The target was a 5'-deoxynucleotidase from Thermocladium, or possibly one domain of it. Its site was a largely helical surface, with exposed methionines among charged side chains and a short loop between helices.

Target sequence: MDLDELPKIVDALCLLPRIGWVSRGIMNPETVGRHSLLAALIAAQLAKSLGLDVGRAALLALIHDVAEYRLGDVVRDVREIDMSYWRSMEQGIARDLGLGEEFEEYSMGDSKEAKVAAISDKLATFLRACIYARENASIIPLIKRYAEMIKPMLGSLGGEAALEIEGVIRKCLLNYSIHMD

The starting antibody Fv: VH: EVQLVESGGDLVKPGGSLKLSCAASGFTFSGYYMSWVRQTPDKRLEWVATISRSPRRTYYPDTVKGRFTISRDNAKNTLYLQMSSLKSEDTAMYYCTRSGYGGSSGANDFAYWGQGTSVTVSS VL: NIMMTQSPSSLAVSAGEKVTMNCKSSQSLLHFLYFKYKLAWYQQKPGQSPKLLIYWASKRDSGVPDRFTGSGSGTDFTLTISSVQTEDLAVYYCHQPVTSSSQTFGGGTKLEIK

This is the structural model for those sequences.
């Protein structure tokens, strides 16, 4: 990996809009780069609260979508049509950047830091949805969907971190009068 | 054609050691996760070990952790299983397996299997 | 560890009949990162090595006939063979690798053809 190529990679990620917002008509949508930064900051805070490796958790969250600078942001259903091909490309790109081991840790999902990074990714999207729903009601169903995705993930965390996340989720759900079973 | 050929199975006494090998051909070896899976005499299947492509990451169940070491030589297209402190419970047919995907999400989907090599641990 | 229970332990049917076999786990097989159920089915014919049939609960591996269907969610999973062929005589195993360091197979279902 050449350090002088990193600005181009970061610029590509920071100009790449997230398809989930584009498809719902959000004007000037959050980019992959901005999402990754938010996810990394959340991962750092959660890892600190949990006594984990803060730097590792933040790094995994920061780079989890790094391959998108080349592949673009493609919806999950399309990636799943040829999952083997897509995942092979992601691994190859991460390895070319010198991030092969980090991406493999994130993708296996077994380490506590990888689990924190995965939760932070979903929580970053959840929080962004809570902001966008103020201006676009079509986002409101995503708030519930992401809350439902995050809830089962919380079992892997310590009680205080899980309670903090539940409180953040509950506050947003109440703001939009969303009921969960 | 993907081929996996195990070797090194033998009769050993409890407490002994044995090293299994798996010669791989017909695919880019370094692009895949590799695993060992064993079948005990009662026909039950048990996962034994998995190794990443690089190969910095290894995974084991508690039943063999500390006793078995999975390794690979990507230049020789060969997977290994070093077994030590062998017990009668380790008696099984040992299979070399390759993932179906080139990525970590499919690391433990055992898409290709060798013919197996037999290990018997008996006094 | 997640316990995997298969039922029935064996069954015998005539060629052309529909067969259903079940795999039950002691806890959800929903994968933490991918939000899909991480459950595989393997076929082992007499004298042969196991062969992957189904992964991610319902996705057929390459070359697997479409008469094999995986389904289920949560803790309850089913392998269905819509019209059994004589070559389907085998033991069928389910496998969960939800966590790479804690993987388990079911005990198997033996399918016999009359």
């Amino acid at each position: 990996m050449d350090l002088d190529e990193l600005p181009k990679i970061v610029d590509a990620l920071c100009l790449l809009p997230r398809i989930g917002w584009v498809s719902r008509g959000i004007m000037n949508p959050e980019t992959v780069g901005r999402h990754s930064l938010l996810a990394a900051l959340i991962a750092a805070q959660l890892a600190k609260s949990l006594g984990l490796d803060v730097g590792r958790a933040a790094l995994l969250a920061l780079i989890h979508d790094v391959a998108e600078y080349r592949l673009g942001d493609v919806v999950r259903d399309v990636r799943e049509i040829d999952m083997s091909y897509w995942r092979s490309m992601e691994q190859g790109i991460a390895r070319d950047l010198g991030l092969g081991e980090e991406f493999e840790e994130y993708s296996m999902g077994d380490s506590k830091e990888a689990k924190v990074a995965a939760i932070s990714d979903k929580l970053a999207t959840f929080l962004r949805a809570c902001i966008y729903a103020r201006e676009n009601a079509s986002i409101i169903p995503l708030i519930k969907r992401y809350a439902e995705m995050i809830k089962p993930m919380l079992g892997s965390l310590g009680g205080e971190a899980a309670l903090e996340i539940e409180g953040v989720i509950r506050k947003c759900l109440l703001n939009y009068s969303i009921h969960m079973d | 054609e993907v081929q996996l050929v195990e070797s090194g199975g033998d009769l050993v006494k409890p407490g002994g050691s044995l090293k299994l090998s798996c010669a791989a051909s017909g695919f880019t070896f370094s692009g895949y996760y590799m695993s060992w899976v064993r079948q005990t005499p009662d026909k039950r299947l048990e996962w034994v070990a998995t190794i990443s492509r690089s190969p910095r990451r290894t995974y084991y169940p508690d039943t063999v952790k500390g006793r078995f070491t999975i390794s690979r030589d990507n230049a020789k297209n060969t997977l290994y299983l070093q077994m030590s402190s062998l017990k009668s419970e380790d008696t099984a047919m040992y299979y070399c397996t390759r993932s179906g995907y080139g990525g970590s999400s499919g690391a433990n989907d055992f898409a290709y299997w060798g013919q197996g090599t037999s290990v018997t641990v008996s006094s | 560890n997640i316990m995997m229970t298969q039922s029935p332990s064996s069954l015998a049917v005539s060629a052309g009949e529909k067969v259903t076999m079940n795999c039950k786990s002691s806890q959800s097989l929903l994968h933490f990162l991918y939000f899909k159920y991480k459950l595989a089915w393997y076929q082992q014919k007499p004298g042969q090595s196991p062969k992957l049939l189904i992964y991610w609960a319902s996705k057929r591996d390459s070359g697997v006939p479409d008469r094999f269907t995986g389904s289920g969610s949560g803790t309850d999973f089913t392998l269905t063979i819509s019209s059994v062929q004589t070559e389907d005589l085998a033991v069928y195993y389910c496998h969960q690798p939800v966590t790479s360091s804690s993987q388990t197979f079911g005990g198997g279902t033996k399918l016999e053809i009359k």

All structures and outcomes here are predictions, with no affinity measurements behind them. Antibody residues carry H: or L: and are numbered sequentially along each chain; unprefixed residues are the target's. Each round was compared with the reference, the best design up to then.

Round 1 tried H:Gly103Ile + L:Thr99Ser, in the two CDR3 loops. The glycine had no steady contact, and the threonine only grazed Asp110. With these edits, the predicted verdict for binding was impairment. No reliable pose emerged. A branched side chain may have restricted a loop that needed glycine's freedom, but neither edit was tested alone.

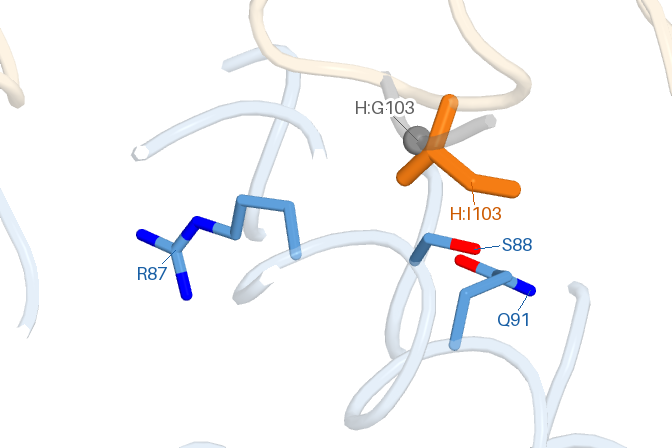
H:Gly103Ile near Arg87, Ser88 and Gln91, with the old residue gray, the new one orange and target residues blue. These views use one predicted model apiece and draw its polar contacts as dashes; a bond that most other predictions lack is treated as absent in the text.

Round 2 made L:Phe32Tyr + L:Phe35Ile in CDR-L1. L:Phe32 lay against Lys115, Ala118, Ile119 and Met153, and L:Phe35 against Lys122, Met149 and Met153. The computed result was a large setback. The complex could not be placed with confidence. Adding a hydroxyl and removing a ring could each have disturbed this mostly nonpolar patch.

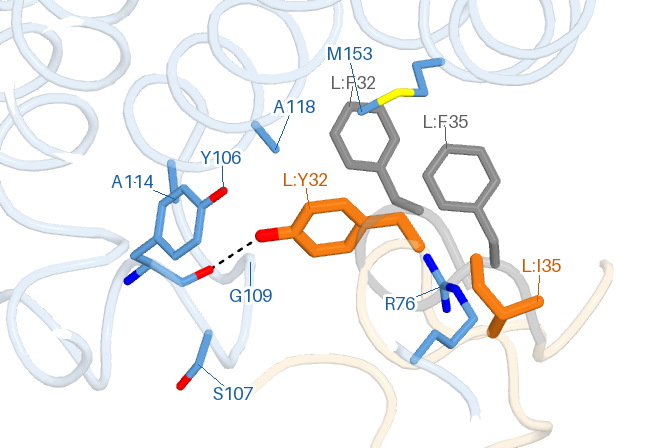
L:Phe32Tyr + L:Phe35Ile, with target residues including Tyr106, Ala118 and Met153.

Round 3 introduced H:Ser104Gly + H:Asn108Asp in CDR-H3. The serine rested on Ser107 and Met108, and the asparagine brushed Met108. The mutant was expected to bind far less avidly than the reference. Its pose was uncertain; a new negative charge near an already acidic helix was one possible cause.

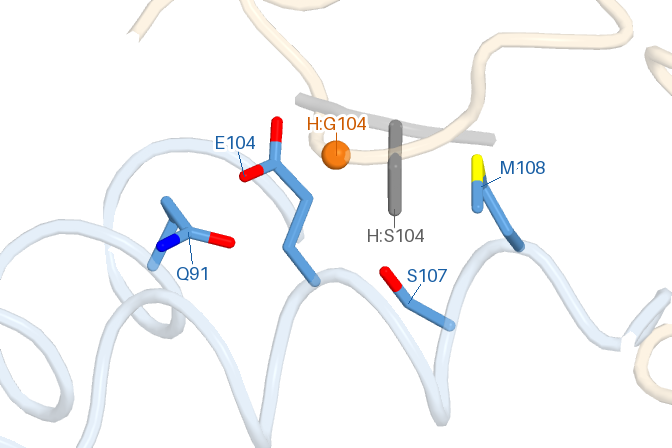
H:Ser104Gly with Gln91, Glu104, Ser107 and Met108.

Round 4 tested L:Phe32Leu alone, replacing the ring that met Lys115, Ala118, Ile119 and Met153. Judged against the reference, it conferred greatly diminished binding in the prediction. Again there was no dependable pose, suggesting that the starting interface relied on that ring.

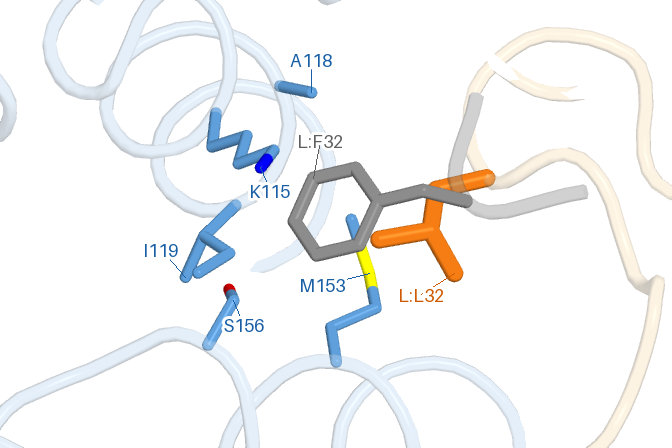
L:Phe32Leu with Lys115, Ala118, Ile119, Met153 and Ser156.

Round 5 combined L:Leu33Gln + L:Thr99Ser. The leucine packed against Tyr106 and Ser107, while the threonine sat at the fringe of Asp110. The modelled interface was better, and the pair became the reference. L:Gln33 hydrogen-bonded to the backbone of Tyr106 and Ala114 and packed against Tyr106 and Ala118, whereas L:Ser99 still only grazed Asp110. Nearby, L:His31 gained a bond to the Met108 backbone and L:Leu30 reached Pro152, although L:Tyr34 lost its bond to Ser107. An amide satisfying exposed backbone groups, which leucine cannot do, was the likeliest explanation, though it was not isolated.

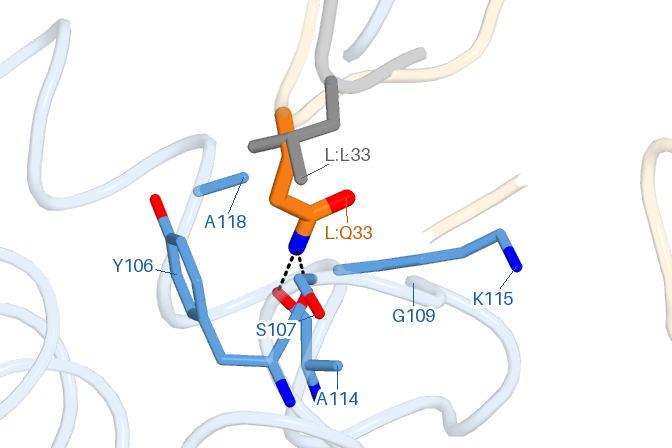
L:Leu33Gln among Tyr106, Ser107, Ala114 and Ala118.

Round 6 applied L:Phe32Leu to this new background, where the ring touched Lys115, Ile119, Met153 and Ser156. The predicted verdict was improvement, and the edit was kept. Leucine retained all those partners except Ser156. The contacts alone did not explain the reversal from round 4, but with L:Gln33 anchoring the loop, a smaller hydrophobe may have fitted more comfortably.

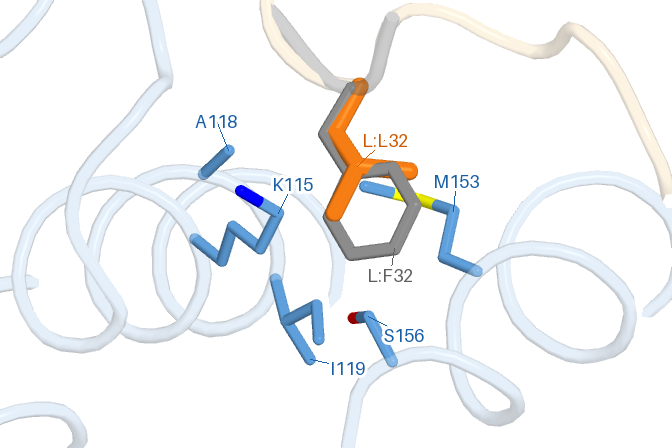
L:Phe32Leu beside Lys115, Ile119, Met153 and Ser156.

Round 7 made L:Lys36Tyr. The lysine lay on Met83, near the like charge of Arg76. The computed result was a setback. Tyrosine found no steady partner, and L:Tyr34 also lost Met83, despite new hydrogen bonds elsewhere. Relieving the repulsion apparently did not make up for the lost packing.

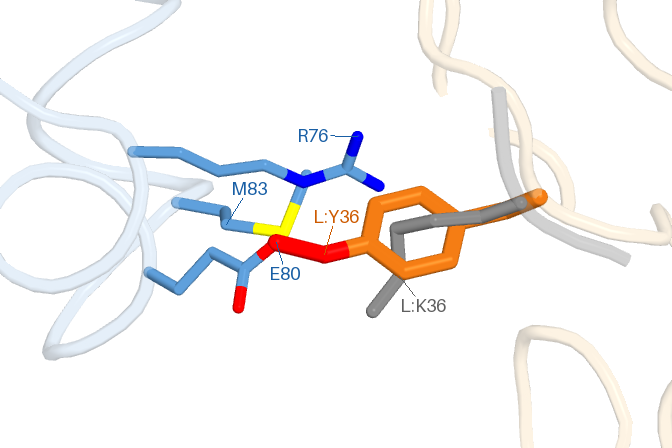
L:Lys36Tyr with Arg76, Glu80 and Met83.

Round 8 tried L:Leu32Pro + L:Ser100Leu. The leucine packed against Lys115, Ile119 and Met153, and the serine bonded to Asp110 through both backbone and side chain. The mutant was expected to bind far less avidly. No trustworthy pose remained. Proline could have distorted CDR-L1, and leucine offered no hydroxyl to the aspartate; either might have sufficed.

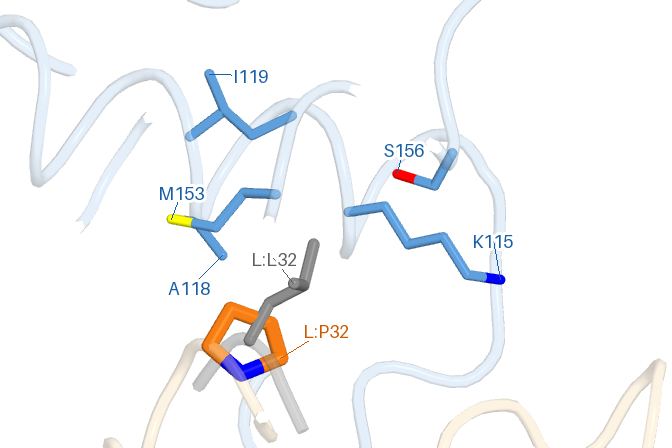
L:Leu32Pro with Lys115, Ile119 and Met153.

Round 9 introduced H:Ser52Thr + L:His31Ser. The serine, in CDR-H2, scarcely reached Glu104, while the histidine bonded to the Met108 backbone. Against the reference, the pair conferred much weaker predicted binding. Neither new residue held a contact, and L:Leu30 slipped off Pro152. Serine was probably too short to replace the histidine's bond, though the threonine may have contributed.

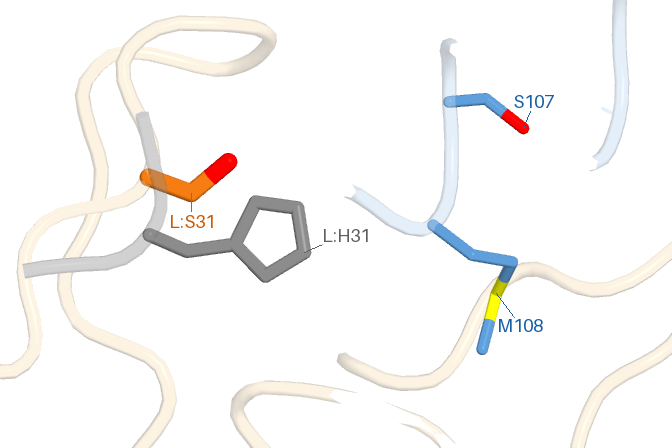
L:His31Ser beside Ser107 and Met108.

Round 10 paired H:Ser104Gly + H:Ala107Pro. The serine now rested on Arg87, and the alanine had no steady partner. The modelled interface was better, and both edits were carried forward. H:Pro107 packed against Met108, H:Tyr101 moved there from Ser84, and the backbones of H:Gly104 and H:Gly106 bonded to Ser84. Glycine's flexibility and proline's rigidity plausibly reshaped CDR-H3 together. The same glycine had appeared in round 3, so its effect seemed to depend on its companion edit or background.

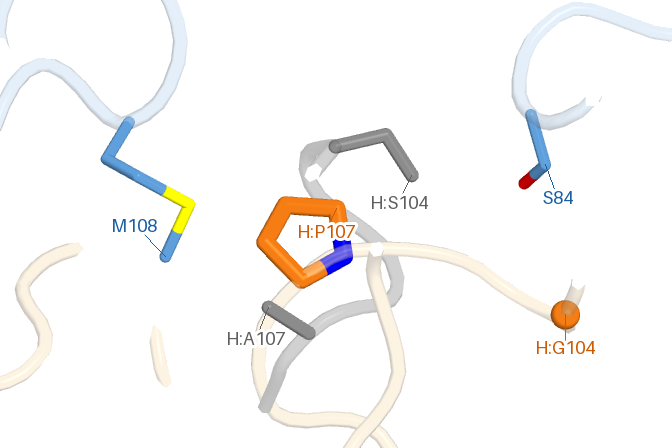
H:Ser104Gly + H:Ala107Pro with Ser84 and Met108, the old binder laid onto the new pose.

Round 11 made H:Tyr59Glu + H:Tyr101Lys. H:Tyr59 bonded to Asp110, while H:Tyr101 bonded to Ser107 and packed against Arg87 and Met108. The predicted verdict was impairment. The glutamate made no lasting contact, the lysine merely skimmed Ser84, and H:Tyr33 lost Met108. Each new charge would have faced a like one, at Asp110 and Arg87 respectively, which may have compounded the loss of the rings.

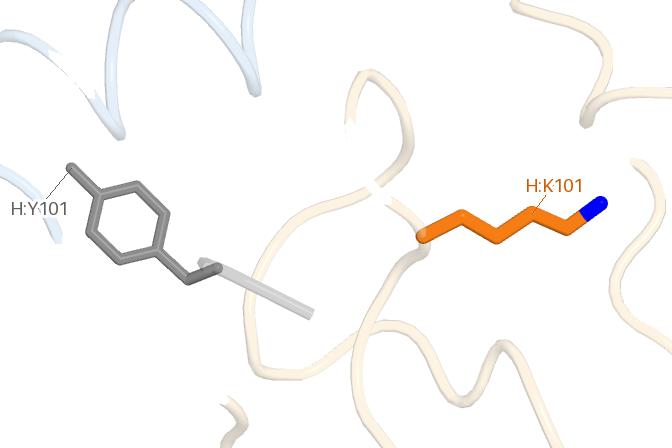
H:Tyr101Lys, with the old binder laid onto the new pose and no target residue near enough to draw.

Round 12 tested H:Tyr33Arg + L:Tyr34Trp. H:Tyr33, in CDR-H1, bonded to Glu104 and packed against it and Met108. L:Tyr34 lay on Met83 and Arg87, its backbone bonded to Arg76. The computed result was a setback. Locally both looked reasonable: arginine formed a salt bridge with Glu104, and tryptophan kept the old contacts and added a bond to the Ser107 backbone. However, H:Tyr101 lost Met108 and H:Gly106 lost Ser84, so the larger side chains may have unsettled CDR-H3.

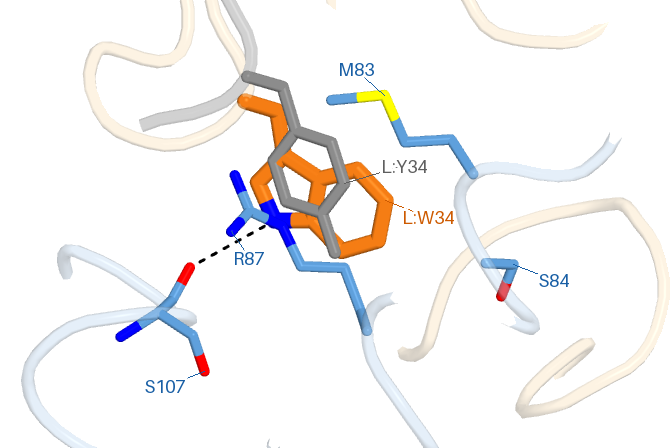
L:Tyr34Trp among Met83, Ser84, Arg87 and Ser107.

Round 13 made the single edit L:Leu30Asn, where leucine packed against Pro152. The mutant was expected to bind far less avidly than the reference. Its pose could not be established. A short polar amide was presumably a poor partner for the proline ring.

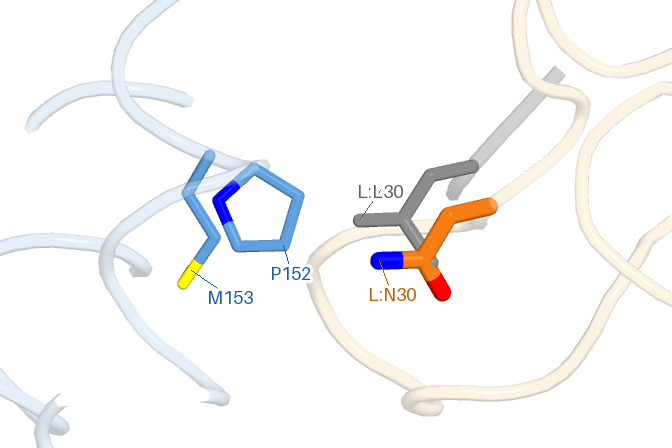
L:Leu30Asn beside Pro152 and Met153.

Round 14 tried L:Phe35Gln. The ring lay on Met149 and Met153, and the backbone bonded to Arg76. Judged against the reference, the edit left predicted binding about the same, and it was not kept. Glutamine preserved the backbone bond and packed against Lys122 and Met149, suggesting that a ring was dispensable here.

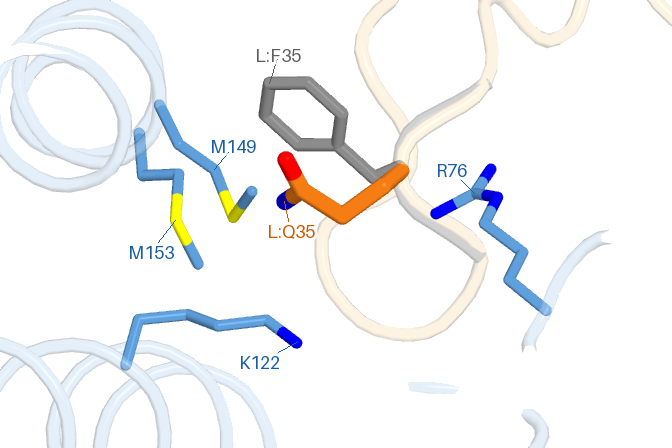
L:Phe35Gln with Arg76, Lys122, Met149 and Met153.

Round 15 combined H:Arg57Lys + L:Ser99Asn. The arginine formed a salt bridge with Glu101 but sat near the target's Arg56, and the serine just reached Asp110. The modelled interface was better, and this became the reference. L:Asn99 hydrogen-bonded to Lys115, while H:Lys57 only brushed Glu105, shedding both the bridge and the repulsion. The new bond, the eased charge conflict or both could have been responsible.

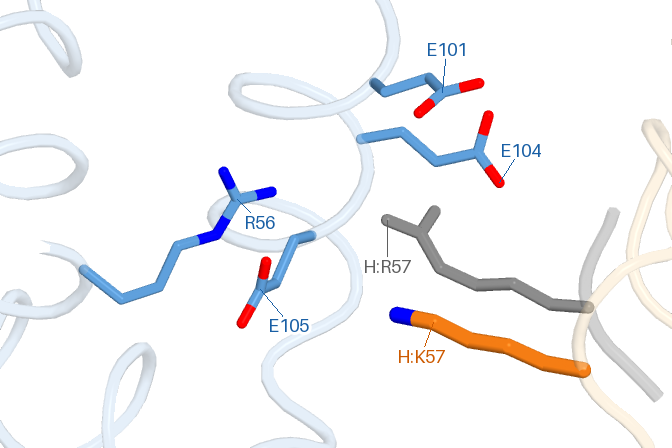
H:Arg57Lys with the target's Arg56, Glu101, Glu104 and Glu105.

Round 16 introduced L:Leu30Met + L:Leu32Gly. L:Leu30 covered Pro152 and Met153, and L:Leu32 met Lys115, Ile119 and Met153. The predicted verdict was severe impairment. Methionine held no steady contact, and glycine barely reached Ala118 and Met153. Uncovering this hydrophobic patch was the probable cause, though the two edits could not be separated.

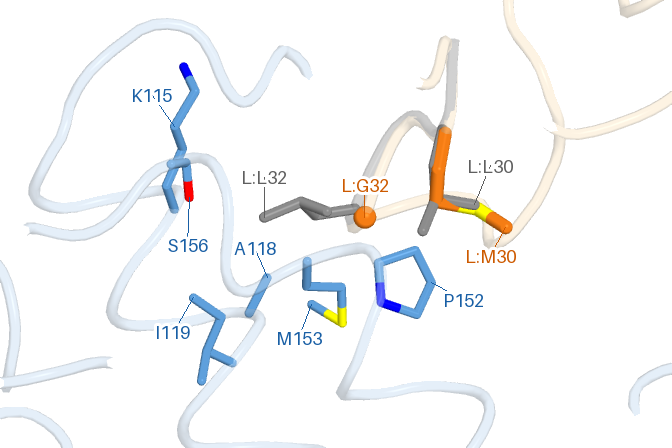
L:Leu30Met + L:Leu32Gly with Lys115, Ile119, Pro152 and Met153.

The best design overall came from round 15. It carried H:Arg57Lys + H:Ser104Gly + H:Ala107Pro + L:Phe32Leu + L:Leu33Gln + L:Thr99Asn, and was predicted to bind far better than the start, with a confidently modelled interface.

Final sequence: VH: EVQLVESGGDLVKPGGSLKLSCAASGFTFSGYYMSWVRQTPDKRLEWVATISRSPRKTYYPDTVKGRFTISRDNAKNTLYLQMSSLKSEDTAMYYCTRSGYGGGSGPNDFAYWGQGTSVTVSS VL: NIMMTQSPSSLAVSAGEKVTMNCKSSQSLLHLQYFKYKLAWYQQKPGQSPKLLIYWASKRDSGVPDRFTGSGSGTDFTLTISSVQTEDLAVYYCHQPVNSSSQTFGGGTKLEIK

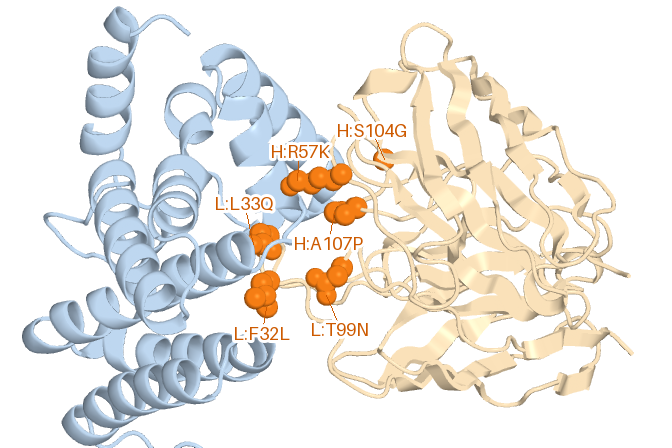
The final complex, target pale blue and binder pale orange, with side chains that differ from the start as orange spheres.

Taken together, the predictions favored a CDR-L1 that combined nonpolar packing with bonds to the target's backbone. Leucines at L:30 and L:32 covered Ile119, Pro152 and Met153, the latter preferred only once L:Gln33 and L:Ser99 were in place. L:His31 and L:Gln33 had the length and polarity to reach the backbone at Met108, Tyr106 and Ala114, while L:35 tolerated glutamine. Around Met108, the predictions favored the rings of H:Tyr33, H:Tyr101 and H:Pro107, with glycine at H:104. The charged residues were met by H:Arg53 at Glu104, H:Arg56 at Glu101, L:Ser100 at Asp110 and L:Asn99 at Lys115. They argued against a polar residue at L:30, tyrosine at L:36 and, less certainly because the edits came in pairs, glycine or proline at L:32, a short side chain at L:31 and charges in place of the heavy-chain tyrosines.